# Fitting a nanobody to the helices of phasin

The binder covers a helical surface on phasin, a protein from Alphaproteobacteria. This surface mixes acidic side chains with lysines, arginines and patches of nonpolar residues.

Target sequence: MATDKAPFEVPEQMRDFAEKSVDQARKAFDDFMSVTQKAISSAEESATAVQSGAADVQKKSLSFAEEHVDAAFKFAQSMVKAKDVEEMMRLQQDFLRGQMEALGEQARDLSDTAAKAAQEAGKAVKP

Starting nanobody sequence: QVQLQESGGGLVQAGGSLRLSCAVSGSSSPALRMDWYRQAPGKQRELVASLTNYGITIYADSVKGRFTITRDNAKNTVYLQMNSLKPEDTAVYYCHAKFLSDDYVGSTANYWGQGTQVTVSS

The predicted pose of the binder on its target:
């Protein structure tokens, strides 16, 4: 009378694989960021004032990349836990909206940072 | 609900040091970024220092080499060590944090502390 078959067949097996894949990608990203931060710090210690301004632009850009990747991993984790297709579609729409909002804020911030770096470089230019 | 509480402000002589603390409560995940801003009387609020979750730091030119931002994840606290203080550093210092929001996936939320006064006498 009772059945021992699971009611969820495709999403459960794919969820396990996706979850492991997200964890591995997160770890690889964390390792990449650690190496990159150390490289930037080493270059900054050796830099002239002009190179230090360029390093600030690079550090800001990397900070924005971190924010996007963190959001993407949160999105992937949420997709793995989604109960149905409607929730998956809602999560995708929310993620795209959030990414567009972040890009707008980041574009303004990076423009300001680049303008300050250009001003510092201009002070070094001989008339 | 995320709350930020600054402490460590006060009156100090020029050339002295202070350490500001910002304790974070009400979050189950780390911030994307923690910052210190300051606002002197009659001036706009300005970024002083920024620290990302992966350890990238950015400092205002006026404080490079004198101020250091650090984080203690076990205490959920960010610090601003301020050395070689000058009268120009007199301001209200604000802690700021940016988080991934719970409102919807991919959104962010910004939180501010109430501020702590730092006064540097000449």
């Amino acid at each position: 009378m009772a059945t021992d078959k699971a009611p969820f067949e495709v999403p459960e097996q794919m969820r396990d694989f996706a979850e492991k894949s997200v964890d591995q990608a997160r770890k690889a990203f964390d390792d990449f960021m650690s190496v990159t931060q150390k490289a930037i710090s080493s270059a900054e210690e050796s830099a002239t004032a002009v190179q230090s301004g360029a390093a600030d632009v690079q550090k800001k850009s990397l900070s924005f990349a971190e924010e996007h990747v963190d959001a993407a991993f949160k999105f992937a984790q949420s997709m793995v836990k989604a109960k149905d297709v409607e929730e998956m579609m809602r999560l995708q729409q929310d993620f795209l909206r959030g990414q567009m909002e972040a890009l707008g804020e980041q574009a303004r911030d990076l423009s300001d940072t680049a303008a300050k770096a250009a001003q510092e470089a201009g002070k070094a230019v001989k008339p | 609900q995320v709350q930020l509480q600054e402490s460590g402000g006060g009156l100090v002589q020029a050339g002295g040091s202070l350490r500001l603390s910002c304790a974070v409560s009400g979050s189950s995940s780390p911030a994307l970024r923690m910052d210190w801003y300051r606002q002197a009387p009659g001036k706009q609020r300005e970024l002083v220092a920024s620290l990302t979750n992966y350890g990238i730091t950015i400092y205002a030119d006026s404080v490079k080499g004198r101020f250091t931002i650090t984080r203690d994840n076990a205490k959920n606290t960010v610090y601003l060590q301020m050395n070689s203080l000058k009268p120009e550093d007199t301001a209200v210092y604000y802690c700021h944090a940016k988080f991934l929001s719970d409102d919807y996936v991919g959104s962010t939320a910004n939180y501010w502390g109430q501020g702590t006064q730092v006064t540097v006498s000449s």

Residues are numbered sequentially along each chain, without an antibody numbering scheme. The nanobody's binding loops are CDR1, CDR2 and CDR3. Every mutation is in the binder, and each candidate is made from, and compared with, the running best. All structures and binding outcomes here are computed predictions, not measurements.

## CDR2 and the acidic patch

Is a candidate with Tyr54 to Asn, Leu100 to Trp and Gly106 to Gln predicted to bind more tightly than the starting design?

Prediction: No; binding is far weaker. Beforehand, the binder's Tyr54 lies against target Phe29 and Met33 and hydrogen-bonds to target Arg26, Asp30 and Asp70. Binder Leu100 rests on target Asp70, Ala71 and Lys74. Asparagine may be too short and the other replacements too bulky, but the candidate cannot be placed reliably and no single mutation can be blamed.

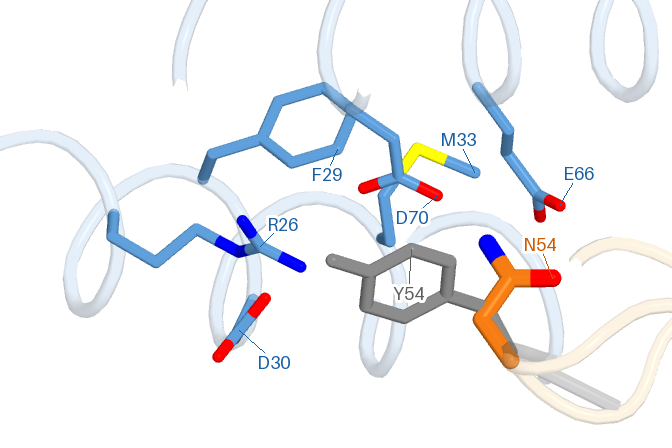
Tyr54 to Asn, overlaid on the earlier pose, with the old side chain gray, the new one orange and target Arg26, Phe29, Asp30, Met33, Glu66 and Asp70 blue. These views use one predicted model apiece and draw its polar contacts as dashes; some don't hold up in repeat predictions, and the text doesn't count them.

In the model, does Thr52 to Ser tighten or loosen the complex?

Prediction: It loosens the complex. The threonine contacts target Ser63 and Glu66 and hydrogen-bonds to the latter. Serine keeps the hydroxyl but lacks the methyl group, which may cost packing in this version of the loop, although its position is uncertain.

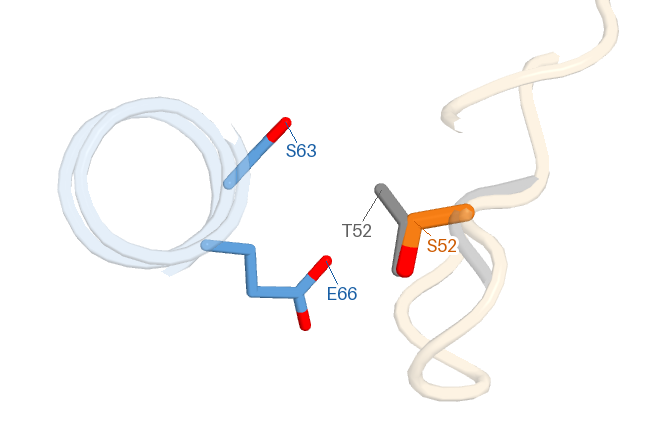
Thr52 to Ser, overlaid on the earlier pose, beside target Ser63 and Glu66.

Would you expect Asn53 to Arg to destabilise the complex?

Prediction: No, the complex is likely stabilised. The asparagine only grazes target Glu66, whereas arginine forms a salt bridge with target Asp70. That pairing plausibly outweighs repulsion from the target's nearby Arg26. CDR3 also adjusts, gaining backbone hydrogen bonds to target Lys74 and Gln99, while binder Tyr104 loses packing and binder Lys98 loses its salt bridge to target Glu105. This candidate becomes the running best.

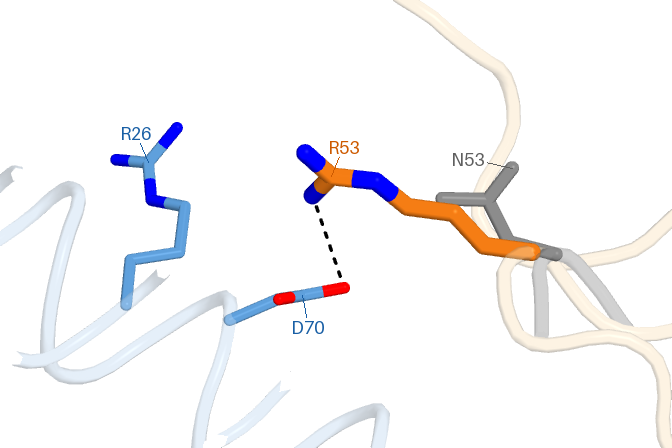
Asn53 to Arg with target Arg26 and Asp70.

Does combining Leu32 to Gly, Arg53 to Tyr and Asp102 to Asn give tighter predicted binding than the running best?

Prediction: No; binding is much weaker. Glycine removes the leucine side chain that leans on target Glu67 and Asp70. The other mutations remove the charges that pair binder Arg53 with target Asp70 and binder Asp102 with target Lys74. These losses may add up, though the model settles on no dependable arrangement.

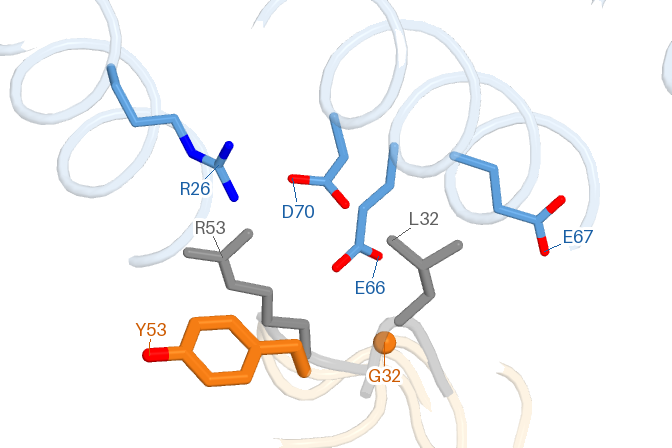
Arg53 to Tyr and Leu32 to Gly near target Arg26, Glu66, Glu67 and Asp70.

## CDR3 along the target helices

Do Tyr104 to Glu, Gly106 to Asp and Ser107 to Asn together tighten or loosen the modelled complex?

Prediction: They loosen it greatly. In the running best, Tyr104 and Ser107 only brush the target, while the Gly106 backbone hydrogen-bonds to target Gln99. The new contacts are uncertain, but adding negative charge near target Asp94 and Glu101 could cause repulsion, and replacing glycine could strain the loop.

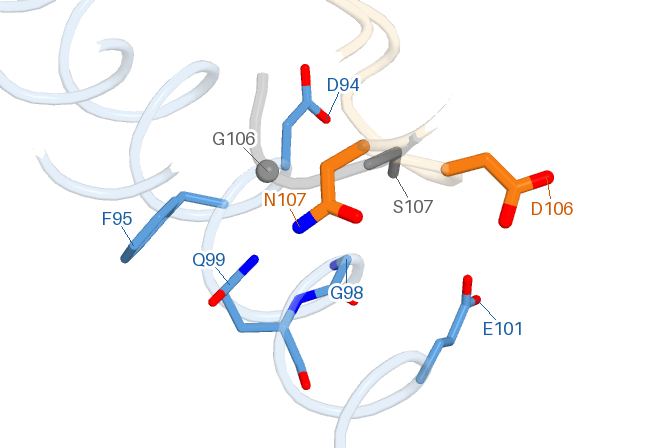
Ser107 to Asn and Gly106 to Asp, overlaid on the earlier pose, with target Asp94, Phe95, Gly98, Gln99 and Glu101.

Would you expect Thr52 to Ser, Ser101 to Asp and Ser107 to Tyr to destabilise the complex?

Prediction: No, the complex is likely stabilised. The new tyrosine spreads over target Asp94, Arg97, Gly98 and Glu101, a surface the serine scarcely reaches. Binder Asp101 retains the backbone hydrogen bond to target Lys74. Binder Ser52 still hydrogen-bonds to target Glu66 but gives up packing on target Ser63.

The tyrosine is the most visible change, but its effect is not isolated here. Ser52, unfavorable alone in the starting design, may be either offset or better tolerated in this setting. All three mutations are carried forward.

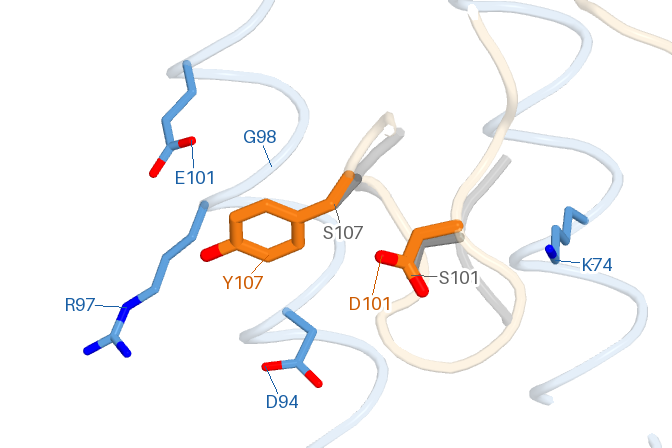
Ser107 to Tyr and Ser101 to Asp with target Lys74, Asp94, Arg97, Gly98 and Glu101.

## The CDR2 turn and its surroundings

Is the Tyr54 to Arg candidate predicted to bind more tightly than the running best?

Prediction: Yes, it binds more tightly. Arginine preserves the tyrosine's packing against target Phe29, Met33 and Glu66. Where tyrosine hydrogen-bonds to target Asp30 and Asp70, arginine makes salt bridges to both and to target Glu66, with which it also gains a backbone hydrogen bond. A long hydrocarbon stem with a positive tip appears well suited to a nonpolar patch bordered by acids. Arg54 joins the running best.

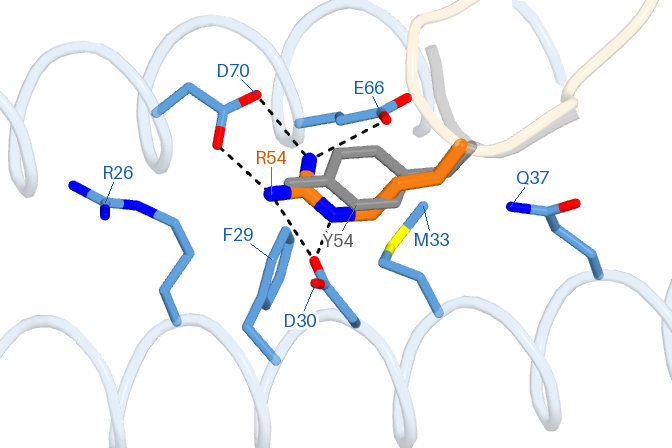
Tyr54 to Arg among target Phe29, Asp30, Met33, Glu66 and Asp70.

In the model, does Gly55 to Asn tighten or loosen the complex?

Prediction: Neither; the complex is about as stable as before. Both residues merely skim target Gln37, so the added amide seems to find no useful partner. Gly55 stays.

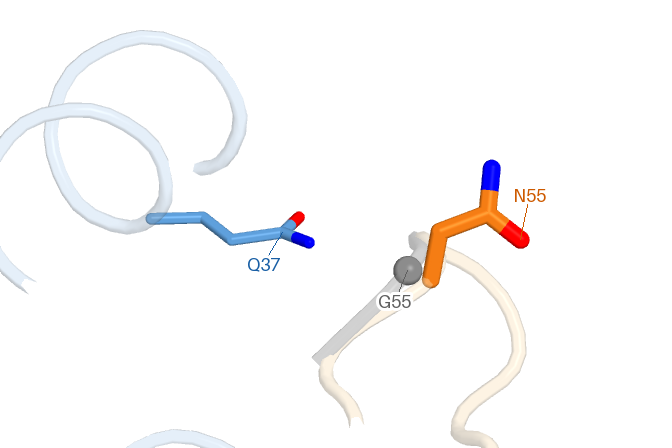
Gly55 to Asn beside target Gln37.

Would you expect Thr57 to Tyr, Ile58 to Glu and Asp101 to Tyr to destabilise the complex?

Prediction: Yes, the complex is likely destabilised. Binder position 57 keeps its backbone hydrogen bond to target Lys59, and position 101 has only marginal contact with target Lys74 before and after. Position 58 trades packing against target Lys59 and Lys60 for a salt bridge to the latter. Lysine offers a nonpolar stem as well as a charge, and covering that stem may be worth more here, though the tyrosines could also contribute to the loss.

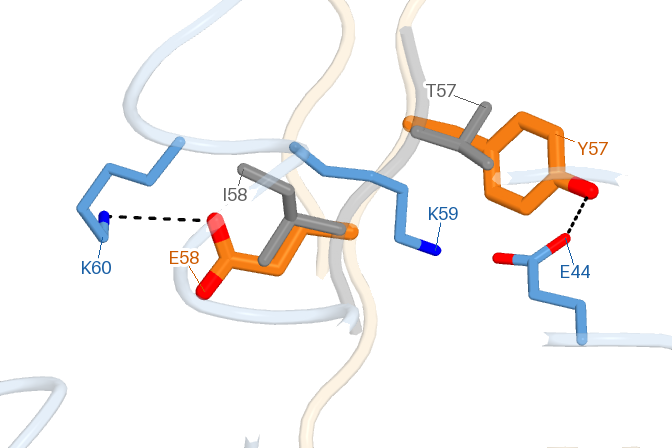
Ile58 to Glu and Thr57 to Tyr with target Glu44, Lys59 and Lys60.

Does a candidate with Arg53 to Tyr, Arg54 to Asn and Ile56 to Trp bind more tightly in the model?

Prediction: No; binding is far weaker. Replacing the arginines removes their salt bridges to the target's Asp30, Glu66 and Asp70 cluster. Binder Ile56 nestles among target Met33, Gln37, Lys59, Leu62 and Ser63, where tryptophan may not fit. With no trustworthy placement of the candidate, these explanations rest on the old contacts.

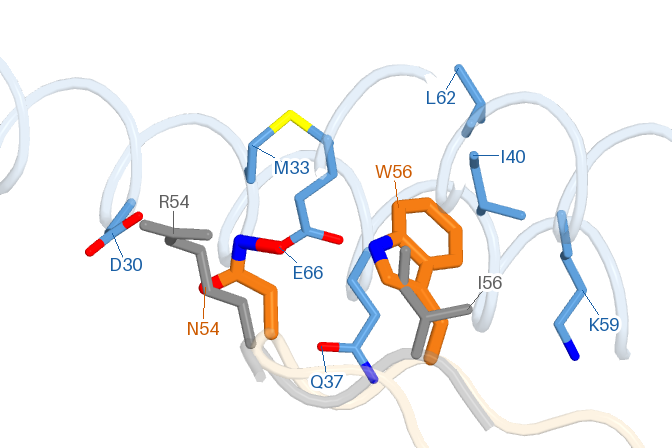
Ile56 to Trp and Arg54 to Asn with target Asp30, Met33, Gln37, Lys59, Leu62 and Glu66.

Does Met34 to Thr tighten or loosen the computed complex?

Prediction: Neither; binding is essentially unchanged. This CDR1 position makes no lasting contact with the target as either residue, which probably explains the indifference. Met34 is retained.

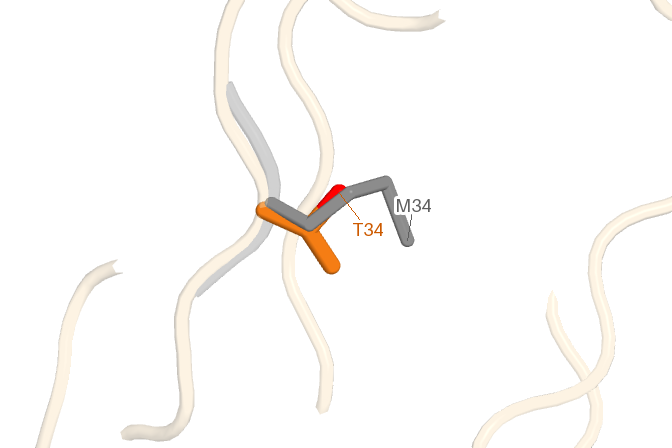
Met34 to Thr, with no target residue close enough to be drawn.

Would you expect Gly55 to Gln to destabilise the complex?

Prediction: No, stability likely stays the same. A glancing contact with target Gln37 becomes a backbone hydrogen bond. Such a bond may bring little net benefit when it replaces bonds to water. The running best keeps its glycine.

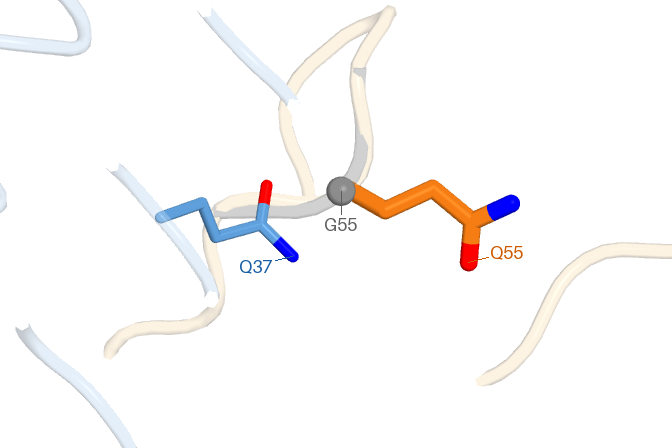
Gly55 to Gln beside target Gln37.

## CDR3 and the neighbouring loops

Is the Gly106 to Ala candidate predicted to bind more tightly than the running best?

Prediction: No; binding is weaker. Alanine gains contact with target Phe95, but the backbone hydrogen bond to target Gln99 disappears. Next door, binder Val105 loses its packing on target Leu91 and its backbone hydrogen bond with target Phe95. Even a methyl group seems enough to shift this closely fitted segment.

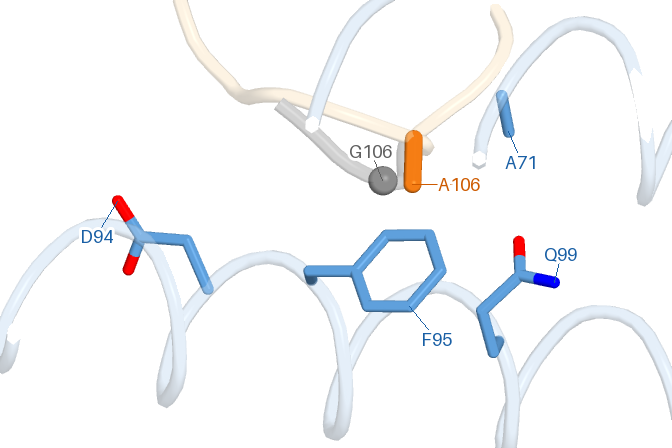
Gly106 to Ala with target Ala71, Asp94, Phe95 and Gln99.

In the model, do Leu32 to Phe, Arg53 to Asp and Tyr107 to Asp tighten or loosen the complex?

Prediction: They loosen it substantially. Binder position 53 turns negative where it previously pairs with target Asp70. Another acid replaces the ring lying on target Asp94, Arg97 and Gly98, and phenylalanine adds bulk where leucine meets target Glu67 and Asp70. Charge repulsion is a reasonable explanation, but the new geometry is unresolved and the effects cannot be separated.

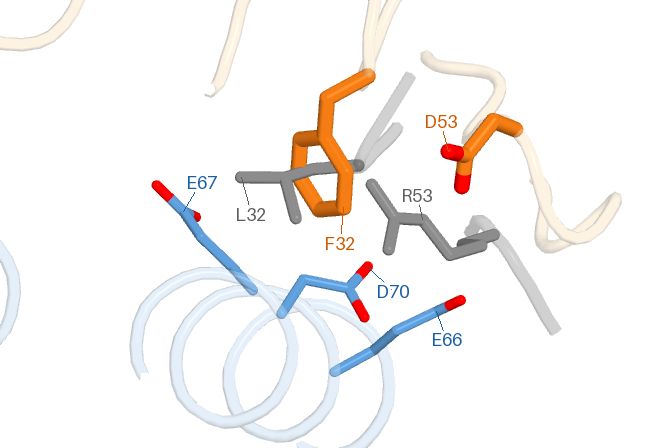
Leu32 to Phe and Arg53 to Asp near target Glu66, Glu67 and Asp70.

Would you expect Tyr107 to Gly to destabilise the complex?

Prediction: No, stability likely stays about the same. The ring's packing on target Asp94, Arg97 and Gly98 is lost. However, binder Tyr104 now settles against target Asp94 and Arg97 and hydrogen-bonds to the backbone of target Gly98. One tyrosine apparently stands in for the other, so Tyr107 looks less essential than its contacts suggest. The mutation is not carried forward.

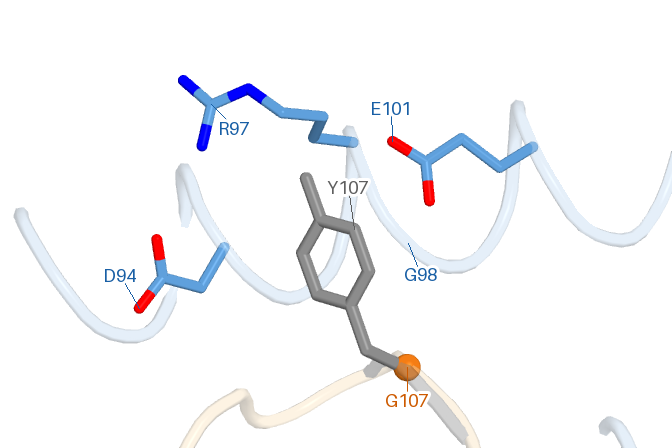
Tyr107 to Gly with target Asp94, Arg97, Gly98 and Glu101.

Does Gly106 to Pro give tighter predicted binding than the running best?

Prediction: No; binding is weaker. Proline restricts the backbone and has no amide hydrogen to donate. The hydrogen bond to target Gln99 goes, leaving a faint contact with target Gly98. As with alanine, binder Val105 loses its hold on target Leu91 and Phe95, suggesting that the loop relies on glycine's small size or flexibility.

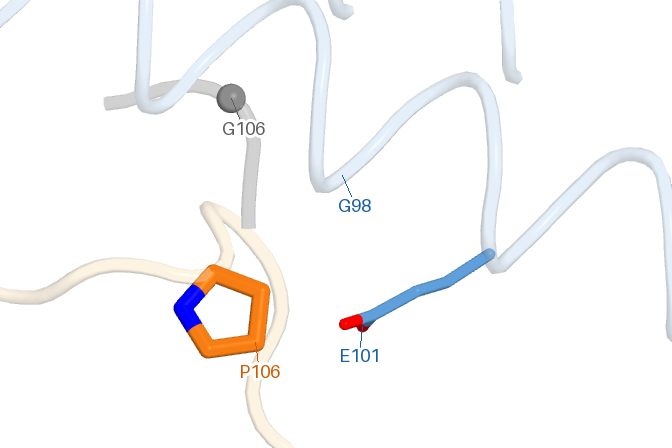
Gly106 to Pro, with the old binder overlaid on the new pose, near target Gly98 and Glu101.

Does Asp102 to Gln tighten or loosen the modelled complex?

Prediction: Neither; binding is essentially unchanged. The salt bridge to target Lys74 is lost and glutamine finds no consistent partner, while binder Val105 gains packing on target Phe95. The bridge may be worth little, or the new packing may compensate. Asp102 stays.

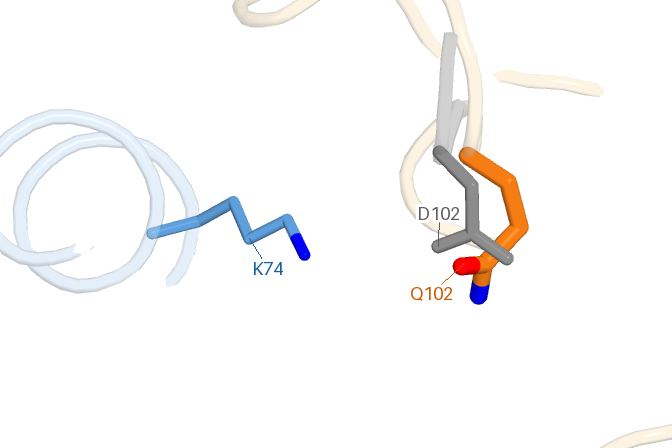
Asp102 to Gln beside target Lys74.

## The whole interface

The overall best design carries Thr52 to Ser, Asn53 to Arg, Tyr54 to Arg, Ser101 to Asp and Ser107 to Tyr. It is predicted to bind far better than the starting nanobody, with moderate confidence in the modelled interface.

Final sequence: QVQLQESGGGLVQAGGSLRLSCAVSGSSSPALRMDWYRQAPGKQRELVASLSRRGITIYADSVKGRFTITRDNAKNTVYLQMNSLKPEDTAVYYCHAKFLDDDYVGYTANYWGQGTQVTVSS

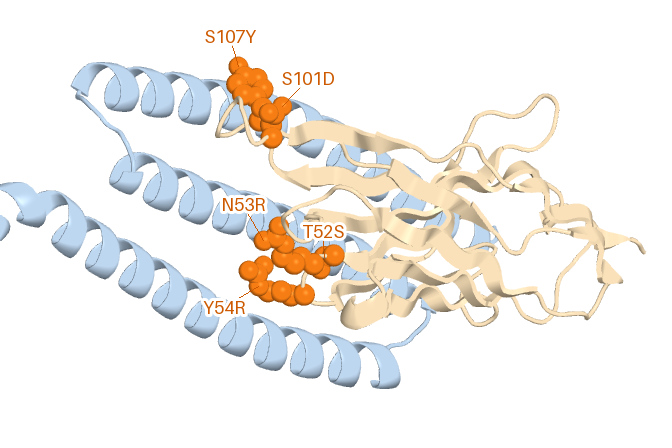
The whole final complex, with the target pale blue, the binder pale orange and the side chains that differ from the start as orange spheres.

The predictions most clearly favor long, positively charged side chains at binder positions 53 and 54, facing the target's Asp30, Glu66 and Asp70 cluster. Each arginine helps as a single mutation, and Arg54 also covers target Phe29 and Met33. The binder's Arg33 and Lys98, never mutated, extend this charge matching to target Glu67.

Around that centre, the favored design keeps aliphatic side chains at binder Leu32, Ile56, Ile58 and Leu100, although these are tested only in combinations. In CDR3, the predictions favor glycine at 106, which appears to let the backbone reach target Gln99 and keep binder Val105 seated. A tyrosine from either position 104 or 107 can cover target Asp94 and Arg97, while binder positions 34, 55 and 102 tolerate the single mutations tried.

The predictions argue against replacing binder Gly106 and, less directly, against removing the CDR2 arginines, giving up aliphatic packing or placing acids opposite the target's own.